Scientist: The target is the antibiotic biosynthesis monooxygenase from Actinomadura.

Target sequence: MALPEPPYIAVYITSILSDDLDGYDELNDQMVKLSEEQPGYLGRESLPGEGNEERVVIYWRDLESLKGWRLHPEHQVAMRAGRERYYTSYDIRVTRVEREYGFRRDPAG

Starting binder sequence: QDDPEDQGNALALPPPPDLDPNDPKIRAAIARIRERARAQSSPEGRRYRRAKALRRERILRRRRLRRLLRQQQ

Modelled complex:
């Protein structure tokens, strides 16, 4: 995954799954694919979690693109299902990446 | 990779809006979701979703076992 030069938006989500996941994978798969088609979508990656956590960071070009995704009618239906049925809690942090720095050591060999 | 692309949390962005079930856009969205769900229910699709669910269960079970072993030390 290659991200553009900053700034961009990183949305960190940690959620706790409920005991009722009937239909969850189907709906989540639809929303992942739909999100990839939205203007300003940049990528996503899974993060390590503990217990019943699911953790992800999702990257967006800007807050306007994220707002467009939040207002998408299918996404709104899915978010309600998540709040009402599939998650017992979640924590969402919307952040702006202002700078990035990196280093890579060449492998020996 | 252990968990190649269970990209959970697509449903957990900002607090859910108040949905008007009579809004034509919302009704159309529900219909589109249901139609895709029917296409996903083919034998092939069901096997795929079951494999994802089993993988998730294995990950959660491994975390529980790891936690129990730490508590016994």
């Amino acid at each position: 995954m290659a991200l553009p030069e900053p700034p961009y938006i990183a949305v960190y989500i940690t959620s706790i799954l409920s005991d009722d996941l009937d239909g969850y994978d189907e709906l989540n798969d639809q929303m992942v694919k739909l999100s990839e088609e939205q203007p300003g979508y940049l990528g996503r990656e899974s993060l390590p979690g503990e217990g019943n956590e699911e953790r992800v960071v999702i990257y967006w070009r800007d807050l306007e693109s994220l707002k467009g995704w939040r207002l998408h009618p299918e996404h709104q239906v899915a978010m309600r299902a998540g709040r009402e049925r599939y998650y017992t809690s979640y924590d969402i942090r919307v952040t702006r990446v202002e700078r990035e720095y990196g280093f890579r050591r060449d492998p020996a060999g | 990779q252990d968990d190649p692309e269970d990209q959970g949390n697509a449903l957990a962005l900002p607090p859910p809006p108040d949905l008007d079930p009579n809004d034509p856009k919302i009704r159309a969205a529900i219909a589109r979701i249901r139609e895709r769900a029917r296409a996903q229910s083919s034998p092939e699709g069901r096997r795929y979703r079951r494999a994802k669910a089993l993988r998730r269960e294995r990950i959660l079970r491994r975390r529980r076992l790891r936690r129990l072993l730490r508590q016994q030390q």

Every structure and binding outcome here is a computed prediction, not a measurement.

What would you expect the binder mutations A29->N and K52->S to do to binding?

Colleague: Probably weaken it greatly. In the binder's first helix, A29 rests against target P73 and E74, while K52 in the second helix only grazes target D25 and D29. The mutant has no reliable bound structure. Asparagine may fit poorly where alanine sat, but neither mutation is tested alone. The starting binder remains the template.

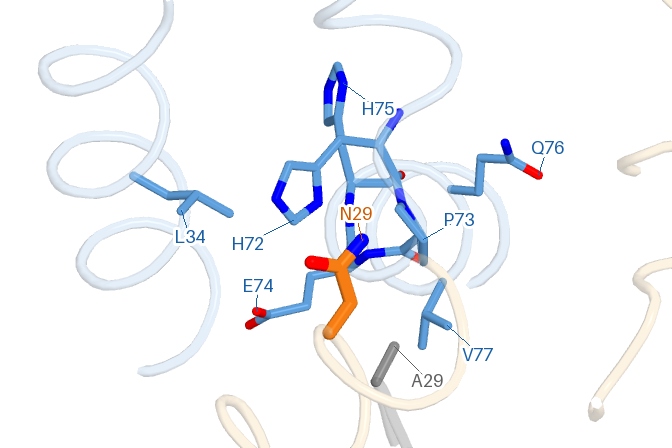
A29->N overlaid on the template's pose, with the old side chain gray, the new one orange and target residues, including P73 and E74, blue. The close-ups each come from a single predicted structure, whose polar contacts are dashed; the text follows the consensus of the predictions, so the two can differ.

Scientist: Is a mutant with P17->N, Q40->K and R49->N predicted to bind less well than the template?

Colleague: No, about as well, in a shifted pose. Binder position 17 loses its packing on target Q76. K40 trades hydrogen bonds to target E26 and Q30 for a salt bridge to D29, but lies near the target's positive K33. N49 replaces packing on target D25 and E26 with a hydrogen bond to E26. Gains and losses may cancel, and the template stays.

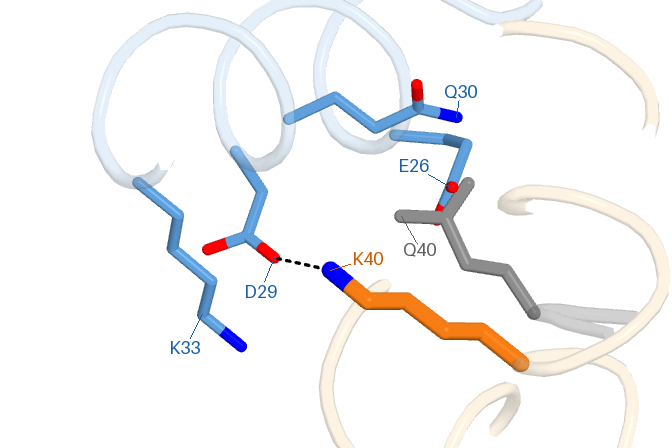
Q40->K beside target E26, D29, Q30 and K33.

Scientist: Would G8->N, P15->F and A37->W be expected to disrupt binding?

Colleague: No, predicted binding looks undisturbed. Binder loop positions 8 and 15 go from marginal contacts to no stable ones. In the first helix, W37 reaches target E26, while binder R36 loses its hydrogen bond to target Q30. The added bulk brings no apparent benefit and is not kept.

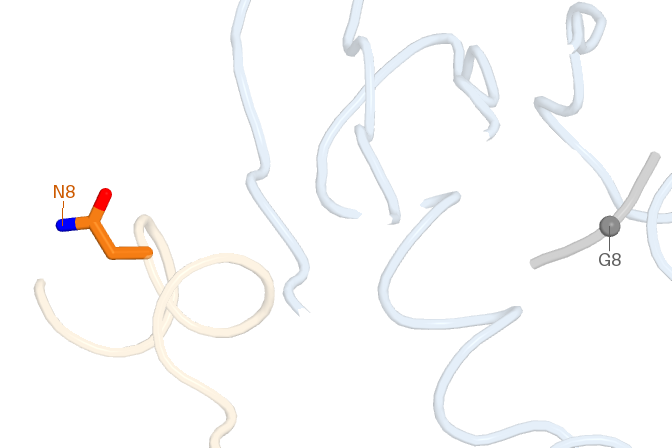
G8->N, with the old binder overlaid on the new pose and no target residue near enough to draw.

Scientist: What should N9->L, L11->I and R63->N do to binding strength, if anything?

Colleague: Probably nothing, so the template stands. Neither new loop residue holds a stable contact, although L11 had nestled against target Y24, L27, M31 and Y87. Of arginine's hydrogen bonds to the target backbone at G49, G51 and E53, N63 keeps only that to G49. The pose shifts, and new packing by binder R56 and R64 may compensate.

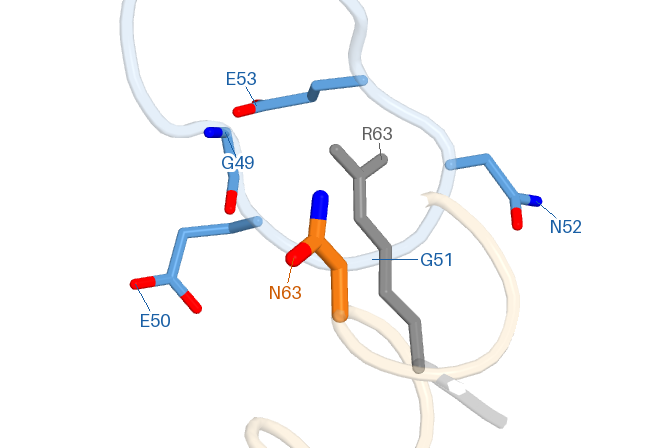
R63->N beside target G49 through E53.

Scientist: Does the L60->F mutant bind less well than the template in the predictions?

Colleague: No, it is predicted to bind better. Leucine in the second helix only brushes target G51 and N52, whereas phenylalanine packs against target L17 and N52. The larger ring seems to span a gap to a hydrophobic side chain. L60->F joins the template.

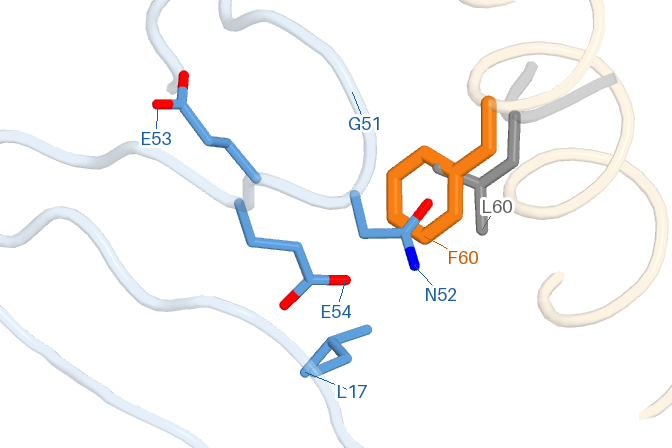
L60->F near target L17, G51 and N52.

Scientist: Would you expect K25->F, R32->N and R56->Q to disrupt binding?

Colleague: Yes, predicted binding is severely disrupted. In the template, K25 lies against target P73, and R32 and R56 form salt bridges with target E74 and D25, respectively. The mutant cannot be placed with confidence. Removing a charge pair from each helix is a plausible cause, though the phenylalanine could contribute. None is kept.

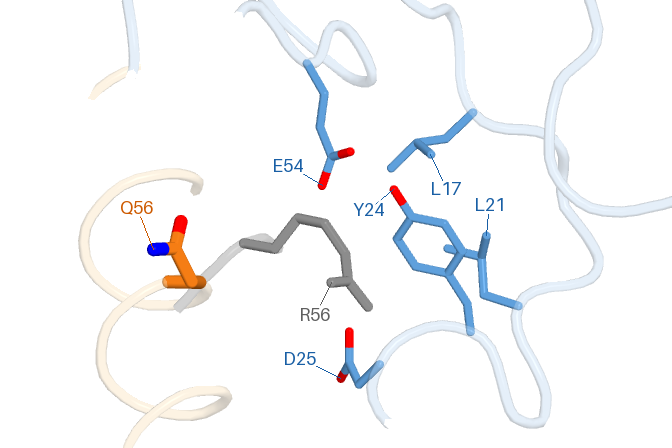
R56->Q near target L17, Y24 and D25.

Scientist: What do you expect from R63->Q alone?

Colleague: Probably weaker binding. Arginine lies along target G49, E50 and G51 and hydrogen-bonds to the backbone of G49, G51 and E53. Glutamine retains only packing against G51. Being shorter and neutral, it may hold that loop less readily in this template, so R63 stays.

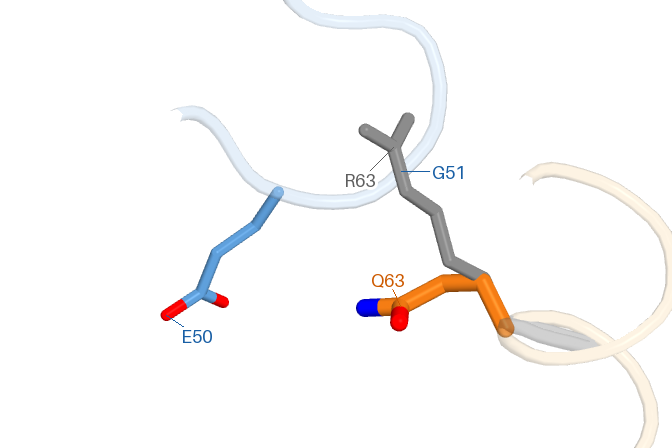
R63->Q beside target E50 and G51, with the old binder overlaid on the new pose.

Scientist: Is the mutant with D6->L and R49->F expected to bind less well than the template?

Colleague: No, it is predicted to bind far better. In this template D6 has no lasting contact, while L6 makes a backbone hydrogen bond to target S46. R49 packs only against target E26, while F49 spreads across D25, E26 and D29. Even acidic residues offer carbon surfaces that a ring can cover, which may help here. Either mutation could drive the gain, and both enter the template.

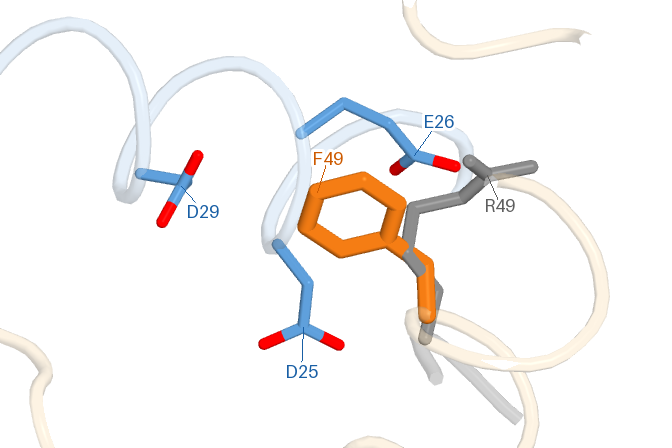
R49->F beside target D25, E26 and D29.

Scientist: Would I26->W with K52->Y disrupt the modelled binding?

Colleague: Yes, it is predicted to suffer badly. Binder I26 sits against target P73, and K52 is at the fringe of target D25 and D29. No dependable pose emerges for the mutant. One or both large rings may crowd the interface, and the template is unchanged.

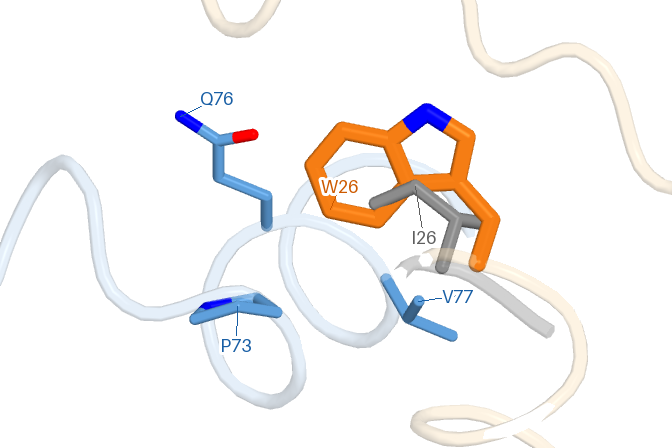
I26->W near target P73, Q76 and V77.

Scientist: What would N9->G be likely to do to binding?

Colleague: Probably nothing. Asparagine packs against target I13, E54 and V56 and hydrogen-bonds to S15 and the E54 backbone, whereas glycine merely skims that area. Binder L11 gains a backbone hydrogen bond to target Y87, perhaps offsetting the loss. The template stays as it is.

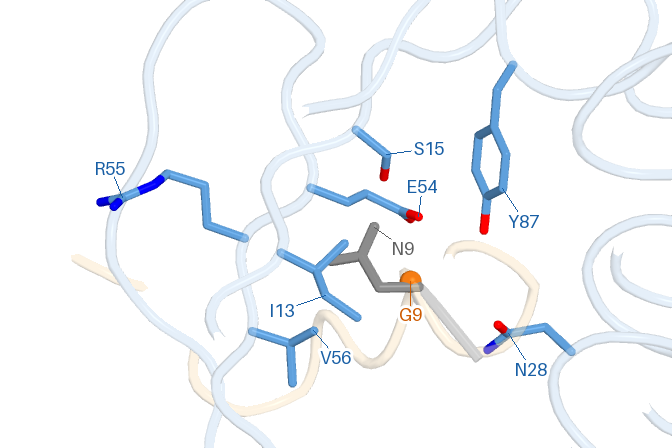
N9->G among target I13, S15, E54 and V56.

Scientist: Should we expect D2->E and L19->Y to leave the binder weaker than the template?

Colleague: No, predicted binding is about equal. Binder position 2 loses contact with target P48, and Y19 covers the same target residues as leucine: Q76, V77 and R80. That loop site seems to accept a ring without rewarding it. Neither mutation is carried forward.

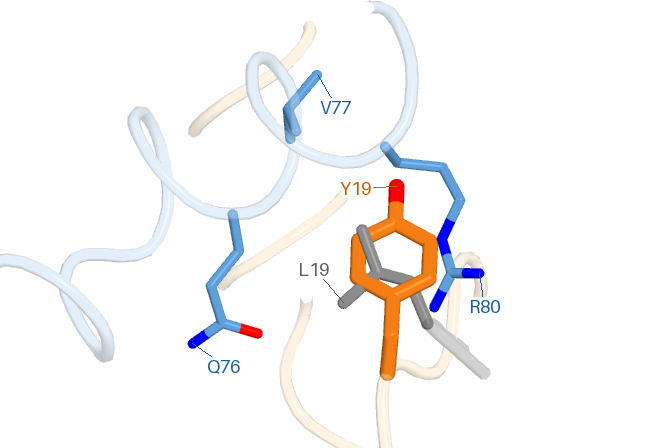
L19->Y beside target Q76, V77 and R80.

Scientist: Is P15->V likely to disrupt binding?

Colleague: No, it looks undisturbed in the prediction. In the current template this loop proline touches target M79, while valine only grazes Y90. The M79 contact appears dispensable, but with nothing gained, proline stays.

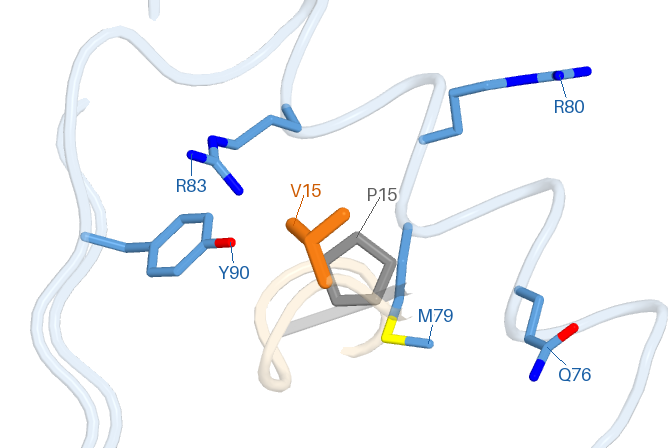
P15->V near target M79 and Y90.

Scientist: What would you predict for D2->F together with R63->Q?

Colleague: Probably no change in binding. Binder position 2 moves from target P48 to S46. This time Q63 keeps arginine's hydrogen bonds to the target backbone at G49, G51 and E53, while binder F60 and R64 add contacts nearby. Glutamine's cost therefore seems to depend on its surroundings. Both the template and position 2 differ from the earlier R63->Q mutant, so F2 cannot be credited. Neither mutation is kept.

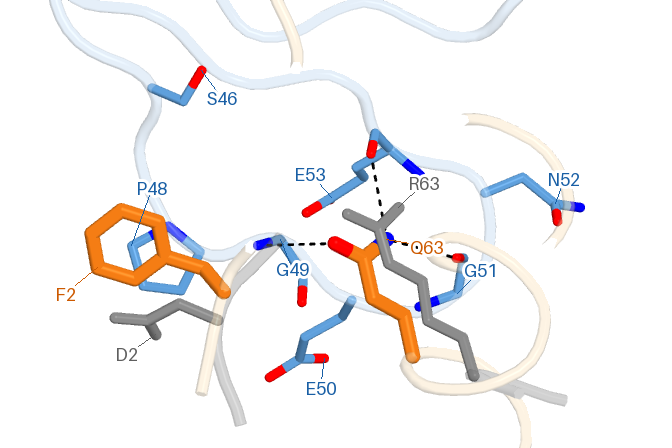
R63->Q and D2->F with target S46 and P48 through E53.

Scientist: Is the R56->V mutant predicted to bind less well than the template?

Colleague: Yes, its computed binding is far weaker. The salt bridge to target D25 disappears, and short, uncharged valine finds no stable partner. Binder R63 also loses its hydrogen bond to target G49 and its packing against E50. This suggests that R56 helps seat the second helix, and it stays in the template.

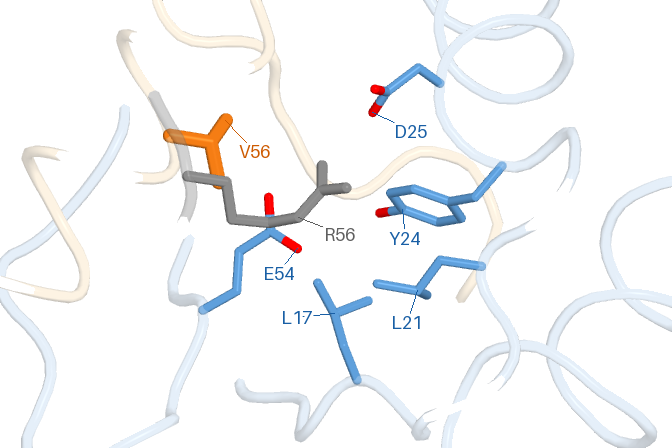
R56->V near target L17, Y24 and D25.

Scientist: Would you expect P15->D to disrupt binding?

Colleague: No, modelled binding holds steady. Aspartate exchanges packing against target M79 for a salt bridge with the target's R70. A charge pair may add little if it must compete with water. The template keeps proline.

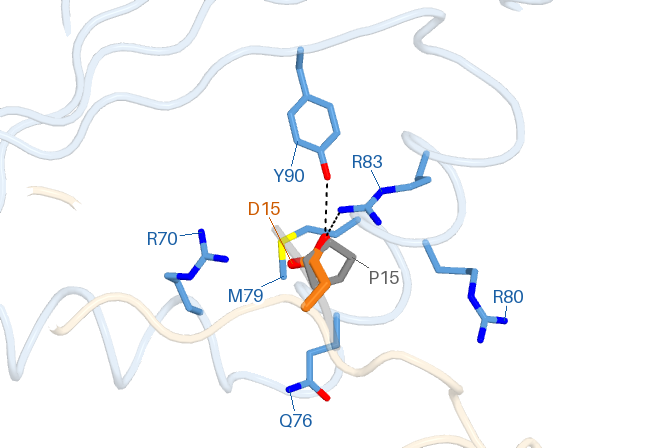
P15->D near target R70 and M79.

Scientist: What are D2->N and P15->A likely to do?

Colleague: Probably nothing. N2 preserves the contact with target P48, and A15 only brushes target R70, R83 and Y90. Binder position 15 again appears indifferent to side-chain chemistry, and the template stands.

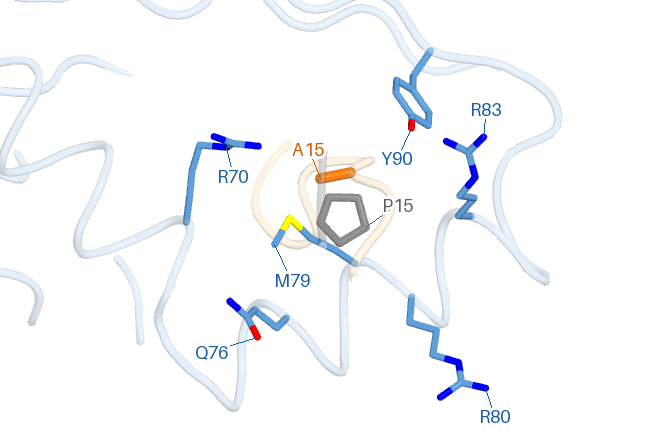
P15->A near target R70, M79, R83 and Y90.

Scientist: Does the mutant with N9->G, L13->G and P17->E have weaker predicted binding than the template?

Colleague: No, it is predicted to bind better. N9's contacts go, as does L13's packing against target H75 and I92. Instead, G9 makes backbone hydrogen bonds to target Y24 and N28, and G13 to Y90. Binder L11 gains a backbone bond to target Y87, and P15 adds packing against target R80 and R83. Position 17 has no stable contact before or after.

Flexible glycines may let the loop settle where its backbone can bond. Since N9->G alone was neutral, the gain presumably needs at least one of the other mutations. All three enter the template.

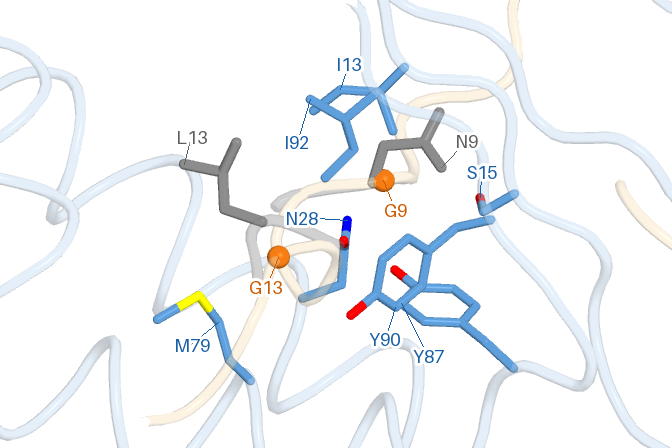
N9->G and L13->G among target residues including N28, Y87, Y90 and I92.

Scientist: Which design comes out best overall?

Colleague: The one carrying D6->L, N9->G, L13->G, P17->E, R49->F and L60->F. It is predicted to bind far better than the start, with a confidently modelled interface.

Its sequence is: QDDPELQGGALAGPPPEDLDPNDPKIRAAIARIRERARAQSSPEGRRYFRAKALRRERIFRRRRLRRLLRQQQ

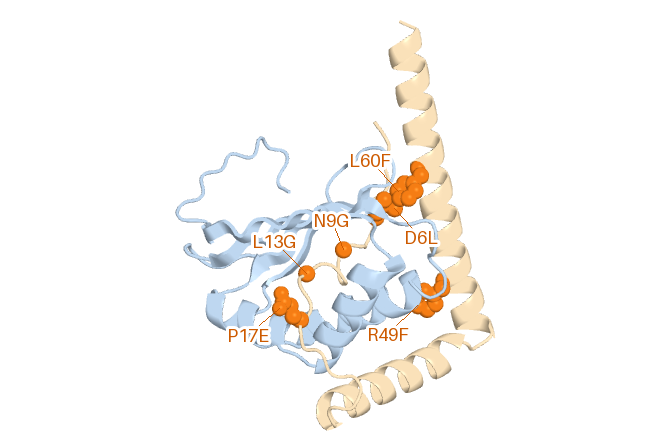
The whole final complex, with the target pale blue, the binder pale orange and side chains that differ from the start as orange spheres.

Scientist: What does this target want from a binder?

Colleague: The predictions favor an N-terminal loop that hydrogen-bonds through its backbone to target Y24, N28, S46, Y87 and Y90, with leucine at binder position 6 and glycines at 9 and 13 in the best combination. Binder L11 occupies a hydrophobic patch, though one mutant loses that packing without a net cost. Binder positions 2 and 15 tolerate varied side chains.

In the first helix, they favor compact nonpolar residues at 26 and 29 against target P73, and arginine at 32 facing target E74, although the evidence comes from combined mutations.

In the second helix, they favor arginine at 56 for target D25 and phenylalanine at 60 for target L17, each supported by a single mutation. Arginine is the safest choice at 63 for the target backbone from G49 to E53. Phenylalanine at 49, introduced alongside L6, appears to suit the surface of target D25, E26 and D29.

The predictions argue against removing the arginine at binder position 56, and against combinations that strip the helices' salt bridges or put larger residues at 26 or 29 while replacing K52.